# Side-chain changes in a nanobody designed against a SiaC family protein

The target is a SiaC family regulatory phosphoprotein domain-containing protein from Cytophagales, possibly a single domain of it.

Target sequence: MKSLEIEESYYSPRISFDVRHNEFVISGESYLEHAYEFYKPVINWLEQYLKNNKNPLTIQFQLTYFNTPSSGMIFTILKMLEEYQQAQHIPIKIAWFVSPNNEELLAEGEMFKEDFPTLPFEFKIPTMVA

Starting nanobody, numbered sequentially: QVQLVESGGGLVQAGDSLRLSCAASGLTFSKYDMGWFRQAPGREREFVASIDRGGTTYYGTDSVKGRFAISRDNAKNTMYLQMNSLKPEDTAVYYCAAKRFRGVGGSERYWGQGTQVTVSS

Modelled complex:
């Protein structure tokens, strides 16, 4: 299956789902008012990928900000991953990148973790972004 | 040290116009995409408009469509937002923001302190 690459814009995040290297990253900032239109192709791609995937999967959320419409789309992605893990018994991990000083982003990650208790969340500090 | 300083805000009546300015220092202005965000009390910060390094403009919401115009003057290290036909719903603090896309390692974004725009009915 072909990798998904969407370039970051002034107000929308970068998507890099690299099948070859098994690396799945959502990064940047999400100020999308019409978040469904942006995330629909991302969700559709991921849905197709999961149909035949047998590999352990880690999704890396390297977002520094996201608005409420974007939060709903993140929830949809996490729910899809939870359902896949339960149905296929393939390990899924969520890597949530957040600076310790960003209390709001940390709280958002903790709320998602509480909403999806069967998905392992690993909270990481973004020390490689200068 | 990067600084973005907004000006031109104030109290106006519905239907009025305002022009916001953002003066930038401490960066190579021509290398940055520039834009405006706004935030009203109790609301999330909202993308308003941006202008990339090549002068291409983008507008965030239908509510500003056709009423706001963004521009930049690289010689003056200044970006502008012309706001026409102002409505009470445009009341917010307006923030200038600069963004530069770096390859591996993410992007840089800088914020101004904001300028208040208040539109009375």
């Amino acid at each position: 299956m072909k990798s998904l690459e969407i370039e970051e814009s002034y107000y929308s995040p970068r998507i890099s789902f690299d099948v070859r290297h098994n690396e799945f990253v959502i990064s940047g900032e999400s100020y999308l008012e019409h978040a469904y239109e942006f995330y629909k192709p991302v969700i559709n791609w991921l849905e197709q990928y999961l149909k035949n995937n047998k590999n352990p999967l880690t999704i890396q959320f390297q977002l520094t900000y996201f608005n409420t419409p974007s939060s709903g789309m993140i929830f949809t992605i996490l729910k899809m991953l939870e359902e896949y893990q339960q149905a296929q018994h393939i390990p899924i991990k969520i890597a949530w990148f957040v600076s310790p000083n960003n209390e709001e982003l940390l709280a958002e990650g903790e709320m998602f973790k509480e909403d999806f208790p069967t998905l392992p969340f690993e909270f990481k500090i973004p020390t490689m972004v200068a | 040290q990067v600084q973005l300083v907004e000006s031109g805000g104030g109290l106006v009546q519905a239907g009025d116009s305002l022009r916001l300015s953002c003066a930038a220092s401490g960066l190579t202005f021509s290398k940055y995409d520039m834009g405006w965000f706004r935030q009203a009390p109790g609301r999330e910060r909202e993308f308003v408009a941006s202008i990339d390094r090549g002068g291409t403009t983008y507008y965030g919401t239908d509510s500003v469509k056709g009423r706001f115009a963004i521009s930049r003057d690289n010689a003056k290290n200044t970006m502008y937002l012309q706001m026409n036909s102002l409505k009470p719903e445009d009341t917010a603090v307006y923030y200038c923001a600069a963004k530069r896309f770096r390859g591996v390692g993410g992007s840089e974004r800088y914020w101004g302190q904001g300028t208040q725009v208040t539109v009375s009915s």

All structures, and all judgments of whether a change strengthens, weakens or preserves binding, are computed rather than measured.

## 1. K99R and R109G

Once K99R and R109G are in the sequence, predicted affinity is far lower. In the template, here the starting nanobody, CDR3 residue Lys99 forms salt bridges with target Glu8 and Glu29, while Arg109 pairs with Glu29 and hydrogen-bonds to target Tyr10. The candidate finds no reliable pose. Arginine preserves the charge at 99 but alters its geometry, and glycine removes the side chain at 109; either could be responsible.

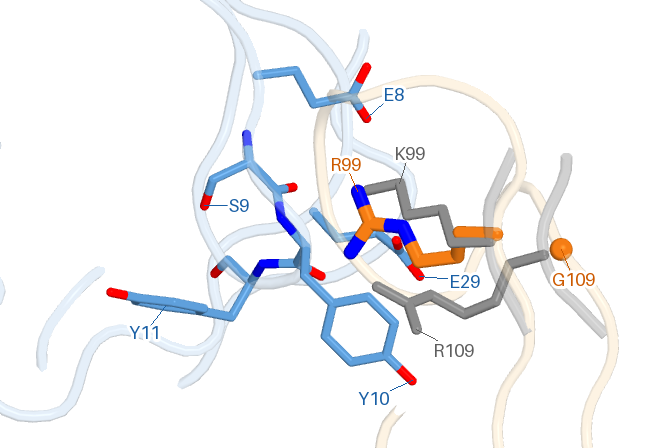
K99R and R109G overlaid on the template pose near target Glu8, Tyr10 and Glu29, with old side chains gray, new ones orange and target residues blue. Here and below, any dashes link polar atoms that lie close in one sampled model; a bond that most other predictions lack is treated as absent in the text.

## 2. M34L, G35R and G105S

The M34L/G35R/G105S candidate shows greatly reduced predicted binding, with no dependable placement. Binder Met34 and Gly105 only graze the target, but the backbone of Gly35 in CDR1 hydrogen-bonds to target Tyr10. A long arginine there plausibly occupies space the tyrosine needs.

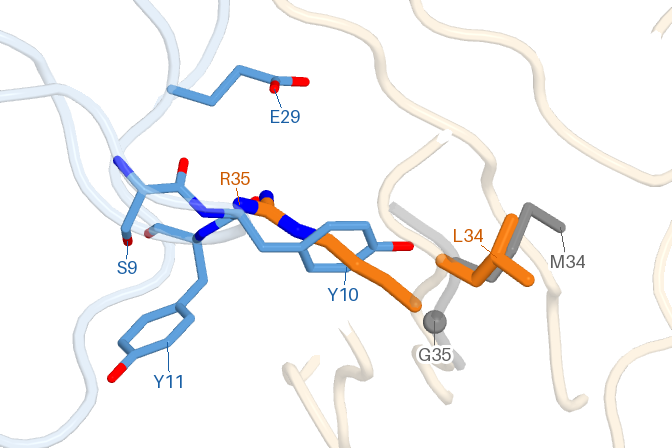
G35R and M34L overlaid on the template pose beside target Tyr10 and Tyr11.

## 3. K99N and R109D

Against the target, the K99N/R109D candidate is predicted to perform far worse than the template. Its orientation is uncertain. Neutral asparagine cannot reproduce the salt bridges of Lys99, and aspartate at 109 would be expected to repel target Glu29.

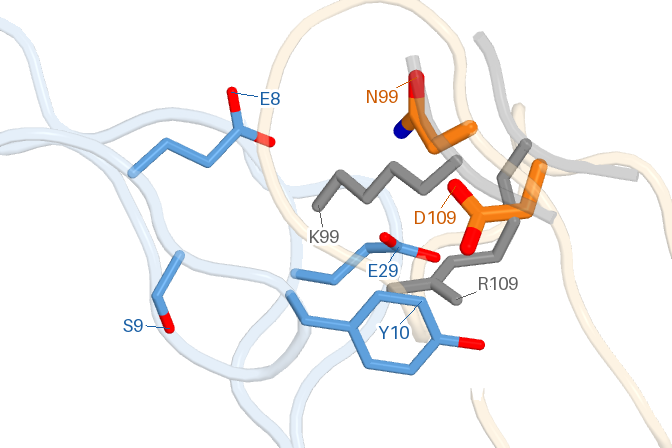
K99N and R109D overlaid on the template pose near target Glu8 and Glu29.

## 4. R53T, R102L and V104G

With R53T, R102L and V104G in place, predicted affinity is higher. Neither position 53 in CDR2 nor 102 and 104 in CDR3 touch the target consistently, before or after, so contacts do not explain the gain. Altered loop conformation is one possibility. This candidate becomes the template.

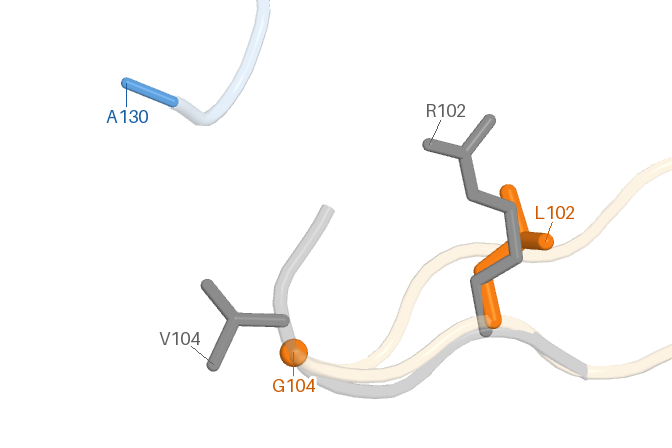
V104G and R102L with target Ala130.

## 5. G35Y, S50R and G105D

The G35Y/S50R/G105D candidate shows much weaker modelled binding and no settled pose. Binder Gly35 and CDR2 residue Ser50 both adjoin target Tyr10, so enlarging them probably crowds its ring. Position 105 now lies lightly against target Glu8 and Arg14, where an aspartate would meet both charges.

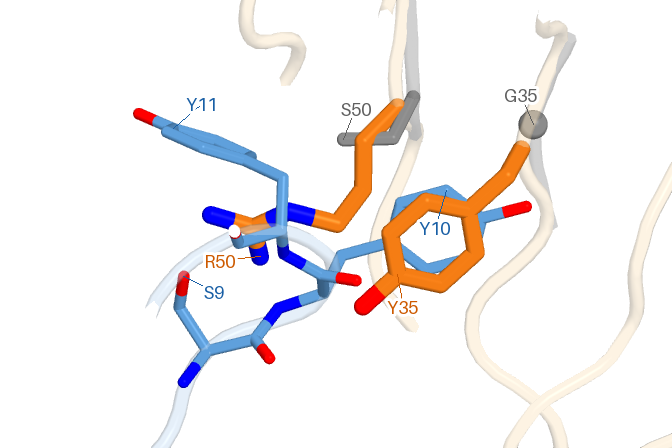
G35Y and S50R overlaid on the template pose beside target Tyr10 and Tyr11.

## 6. G35E, K99P and F101Y

The G35E/K99P/F101Y candidate is predicted to fall far below the template. No trustworthy complex emerges. Glutamate adds bulk and charge beside target Tyr10, while proline removes the charge of Lys99 and constrains the CDR3 backbone. Both seem more disruptive than adding a hydroxyl to Phe101, which rests on target Glu8 and Ser9.

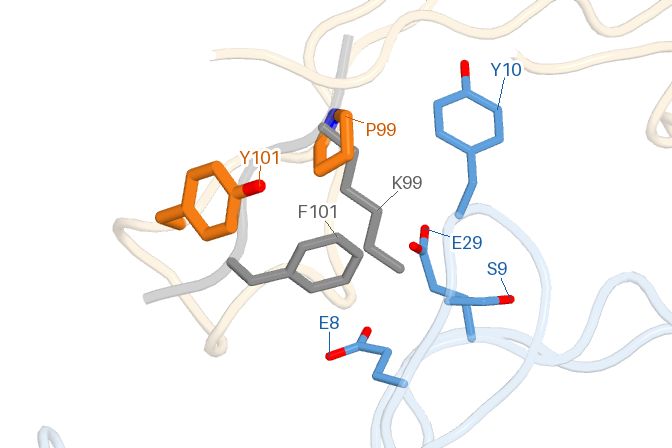
F101Y and K99P overlaid on the template pose near target Glu8, Ser9 and Glu29.

## 7. S50I, A98V and G105D

After S50I, A98V and G105D, expected affinity drops sharply and the pose is unresolved. Binder Ser50 lies against target Tyr10, which Ala98 just brushes. Hydrophobic side chains often suit an aromatic neighbor, but these branched ones may not fit. Asp105 could also contribute.

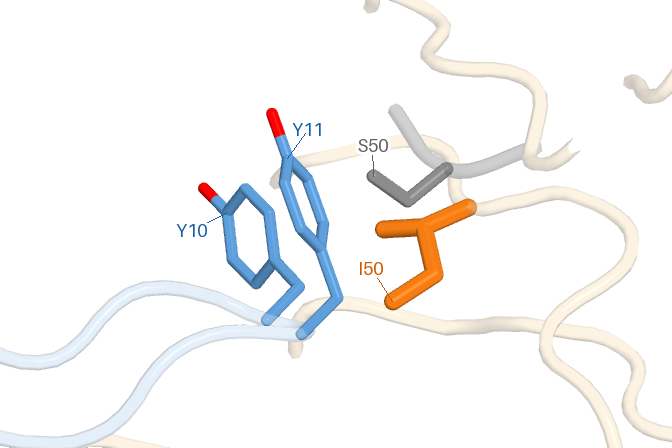
S50I beside target Tyr10 and Tyr11.

## 8. K31S and R100L

The K31S/R100L candidate shows improved predicted binding. Binder positions 31 in CDR1 and 100 in CDR3 make no persistent target contact in either form, leaving the gain unexplained by the interface. As in candidate 4, positive charge is removed away from the contact surface. Both changes are carried into the template.

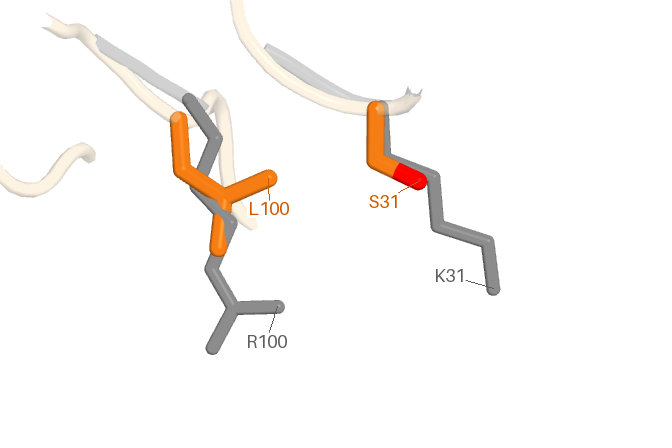
K31S and R100L, with no target residue near enough to draw.

## 9. G35W, S50V and A97I

With G35W, S50V and A97I, the candidate is computed to perform far worse than the template and cannot be placed reliably. Like Gly35, CDR3 residue Ala97 hydrogen-bonds to target Tyr10 through its backbone. All three changes enlarge small residues around that tyrosine, probably denying it so close an approach.

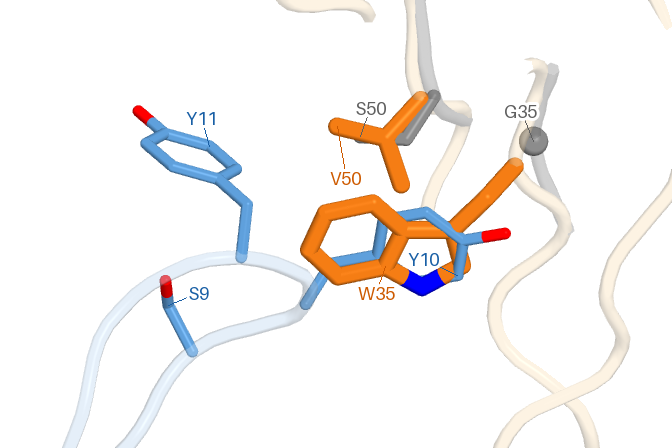
G35W and S50V overlaid on the template pose beside target Tyr10 and Tyr11.

## 10. D33H and G105I

Once D33H and G105I are introduced, predicted affinity is lower. CDR1 residue His33 rests on target Tyr10 as aspartate did, and Ile105 still only skims target Glu8 and Arg14. Elsewhere, binder Lys99 loses its hydrogen bond to the target Ser9 backbone, and Ser107 its bond to Glu8. Binder Phe101 gains contact with Tyr10, and the Gly106 backbone bonds to Glu8. The exchange suggests a less favorable CDR3 arrangement, which either change might cause.

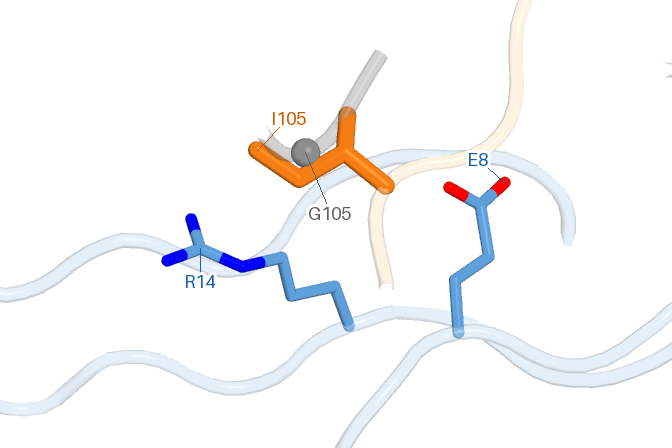
G105I near target Glu8 and Arg14.

## 11. A97Y, F101W and G105A

The A97Y/F101W/G105A candidate shows a large loss of predicted binding and lacks a credible pose. Tyrosine at 97 may compete for space with target Tyr10, while tryptophan enlarges the ring that lay on target Glu8 and Ser9. Even alanine at 105 could restrict the loop.

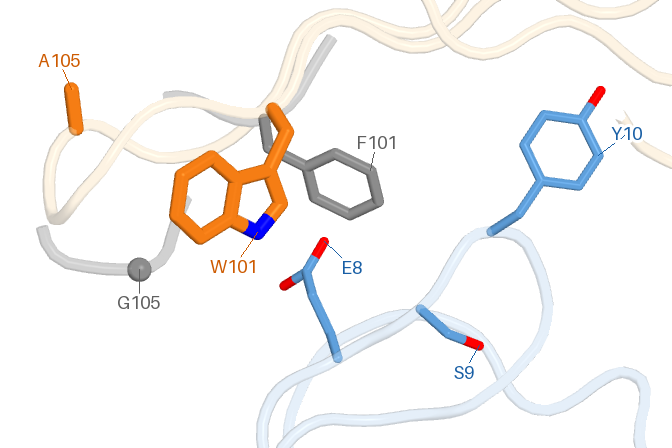
F101W and G105A overlaid on the template pose near target Glu8, Ser9 and Tyr10.

## 12. S50F, S107T and R109Y

In the model, the S50F/S107T/R109Y candidate fares far worse than the template, with no well-defined orientation. Threonine retains the hydroxyl that Ser107 offers target Glu8. The likelier liabilities are phenylalanine crowding target Tyr10 and tyrosine forfeiting the salt bridge from Arg109 to target Glu29.

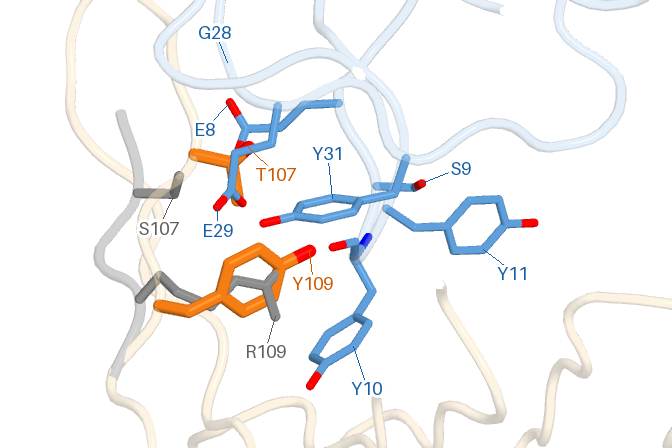
R109Y and S107T overlaid on the template pose near target Glu8, Tyr10 and Glu29.

## 13. G35A, K99R and G105H

With G35A, K99R and G105H, affinity is expected to be far lower, and placement is again unreliable. The first two changes are conservative, so the fit around target Tyr10, Glu8 and Glu29 may be exacting. A histidine replacing flexible Gly105 prevents a firm attribution.

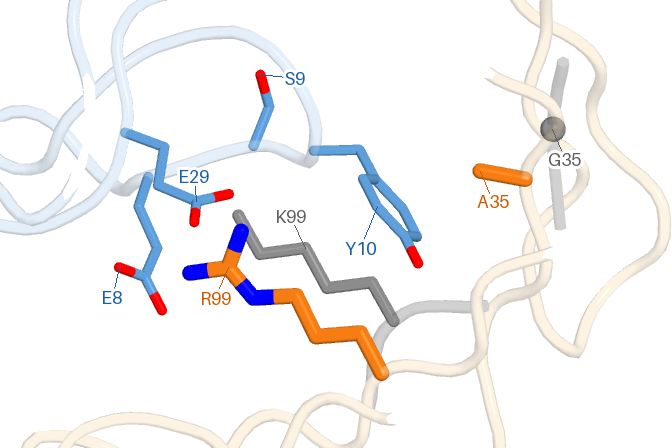
K99R and G35A near target Glu8, Tyr10 and Glu29.

## 14. G35L, K99Y and R109W

The G35L/K99Y/R109W candidate shows severely reduced predicted binding, without a convincing pose. Aromatic side chains cannot replace the salt bridges to target Glu8 and Glu29, and leucine at 35 probably obstructs target Tyr10.

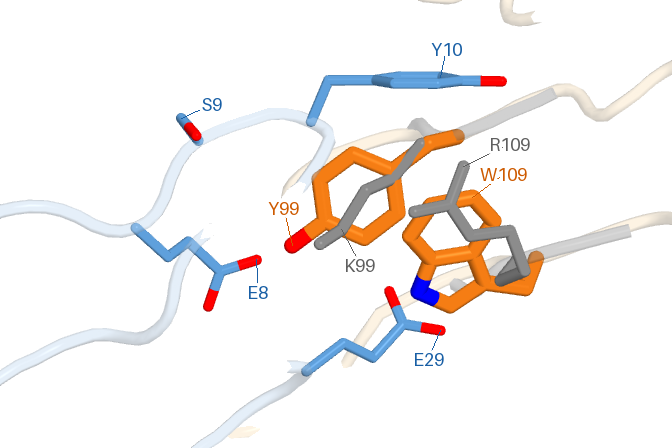
K99Y and R109W overlaid on the template pose near target Glu8, Tyr10 and Glu29.

## 15. A97Y, K99R and F101Y

The A97Y/K99R/F101Y candidate is predicted to perform far worse than the template, and it binds in a different modelled pose. Binder Tyr97 leaves target Tyr10 for Thr68 and Ser71. Arg99 hydrogen-bonds to target Thr68 and the Phe66 backbone and pairs with Glu108, while Tyr101 lies against target Tyr65, Glu104 and Glu108. These contacts apparently cannot compensate for those lost around Glu8, Tyr10 and Glu29.

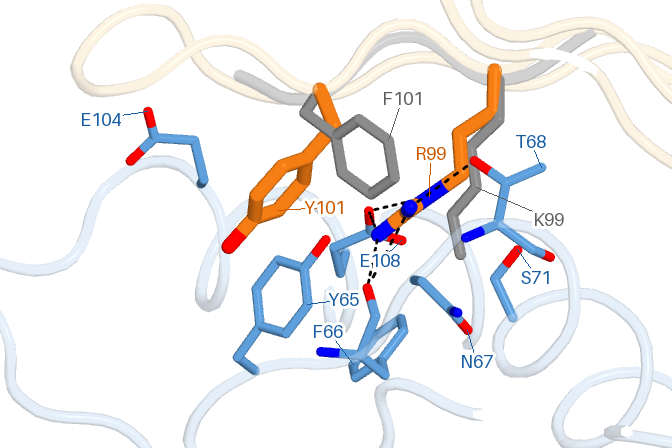
K99R and F101Y, with the template overlaid on the new pose, near target Tyr65, Phe66, Thr68, Glu104 and Glu108.

## The final design and what the predictions favor

Candidate 8 is the best overall, combining K31S, R53T, R100L, R102L and V104G. Its predicted binding is far better than that of the starting nanobody, and its interface is modelled with confidence.

Final sequence: QVQLVESGGGLVQAGDSLRLSCAASGLTFSSYDMGWFRQAPGREREFVASIDTGGTTYYGTDSVKGRFAISRDNAKNTMYLQMNSLKPEDTAVYYCAAKLFLGGGGSERYWGQGTQVTVSS

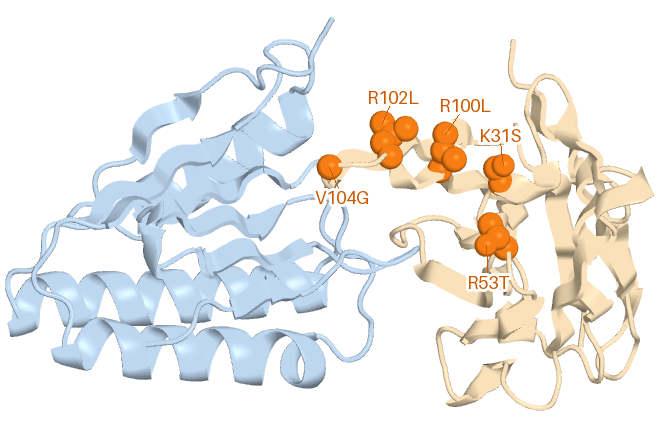
The final complex, with the target pale blue, the binder pale orange and changed side chains as orange spheres.

Because changes always came in groups, preferences at individual positions remain inferences. The predictions favor a close fit around target Tyr10: small binder residues at Gly35, Ser50 and Ala97, with Asp33 and the framework rings of Phe37 and Phe47 packed against it. Target Glu8 and Glu29 are best served by positive Lys99 and Arg109, supported by the Ser107 hydroxyl and the Phe101 ring.

The untested framework contacts extend this surface. Binder Phe37 and Trp111 meet target Tyr31, Glu44 hydrogen-bonds to target Thr68, and Thr61 rests on target Glu33, which also has a possibly unfavorable neighbor in binder Glu46.

The predictions argue against adding bulk around target Tyr10, replacing binder Lys99 (even with arginine) or Arg109, and giving up Gly105. They favor leaving that core intact and changing loop positions outside it, where the successful changes mostly removed positive charge.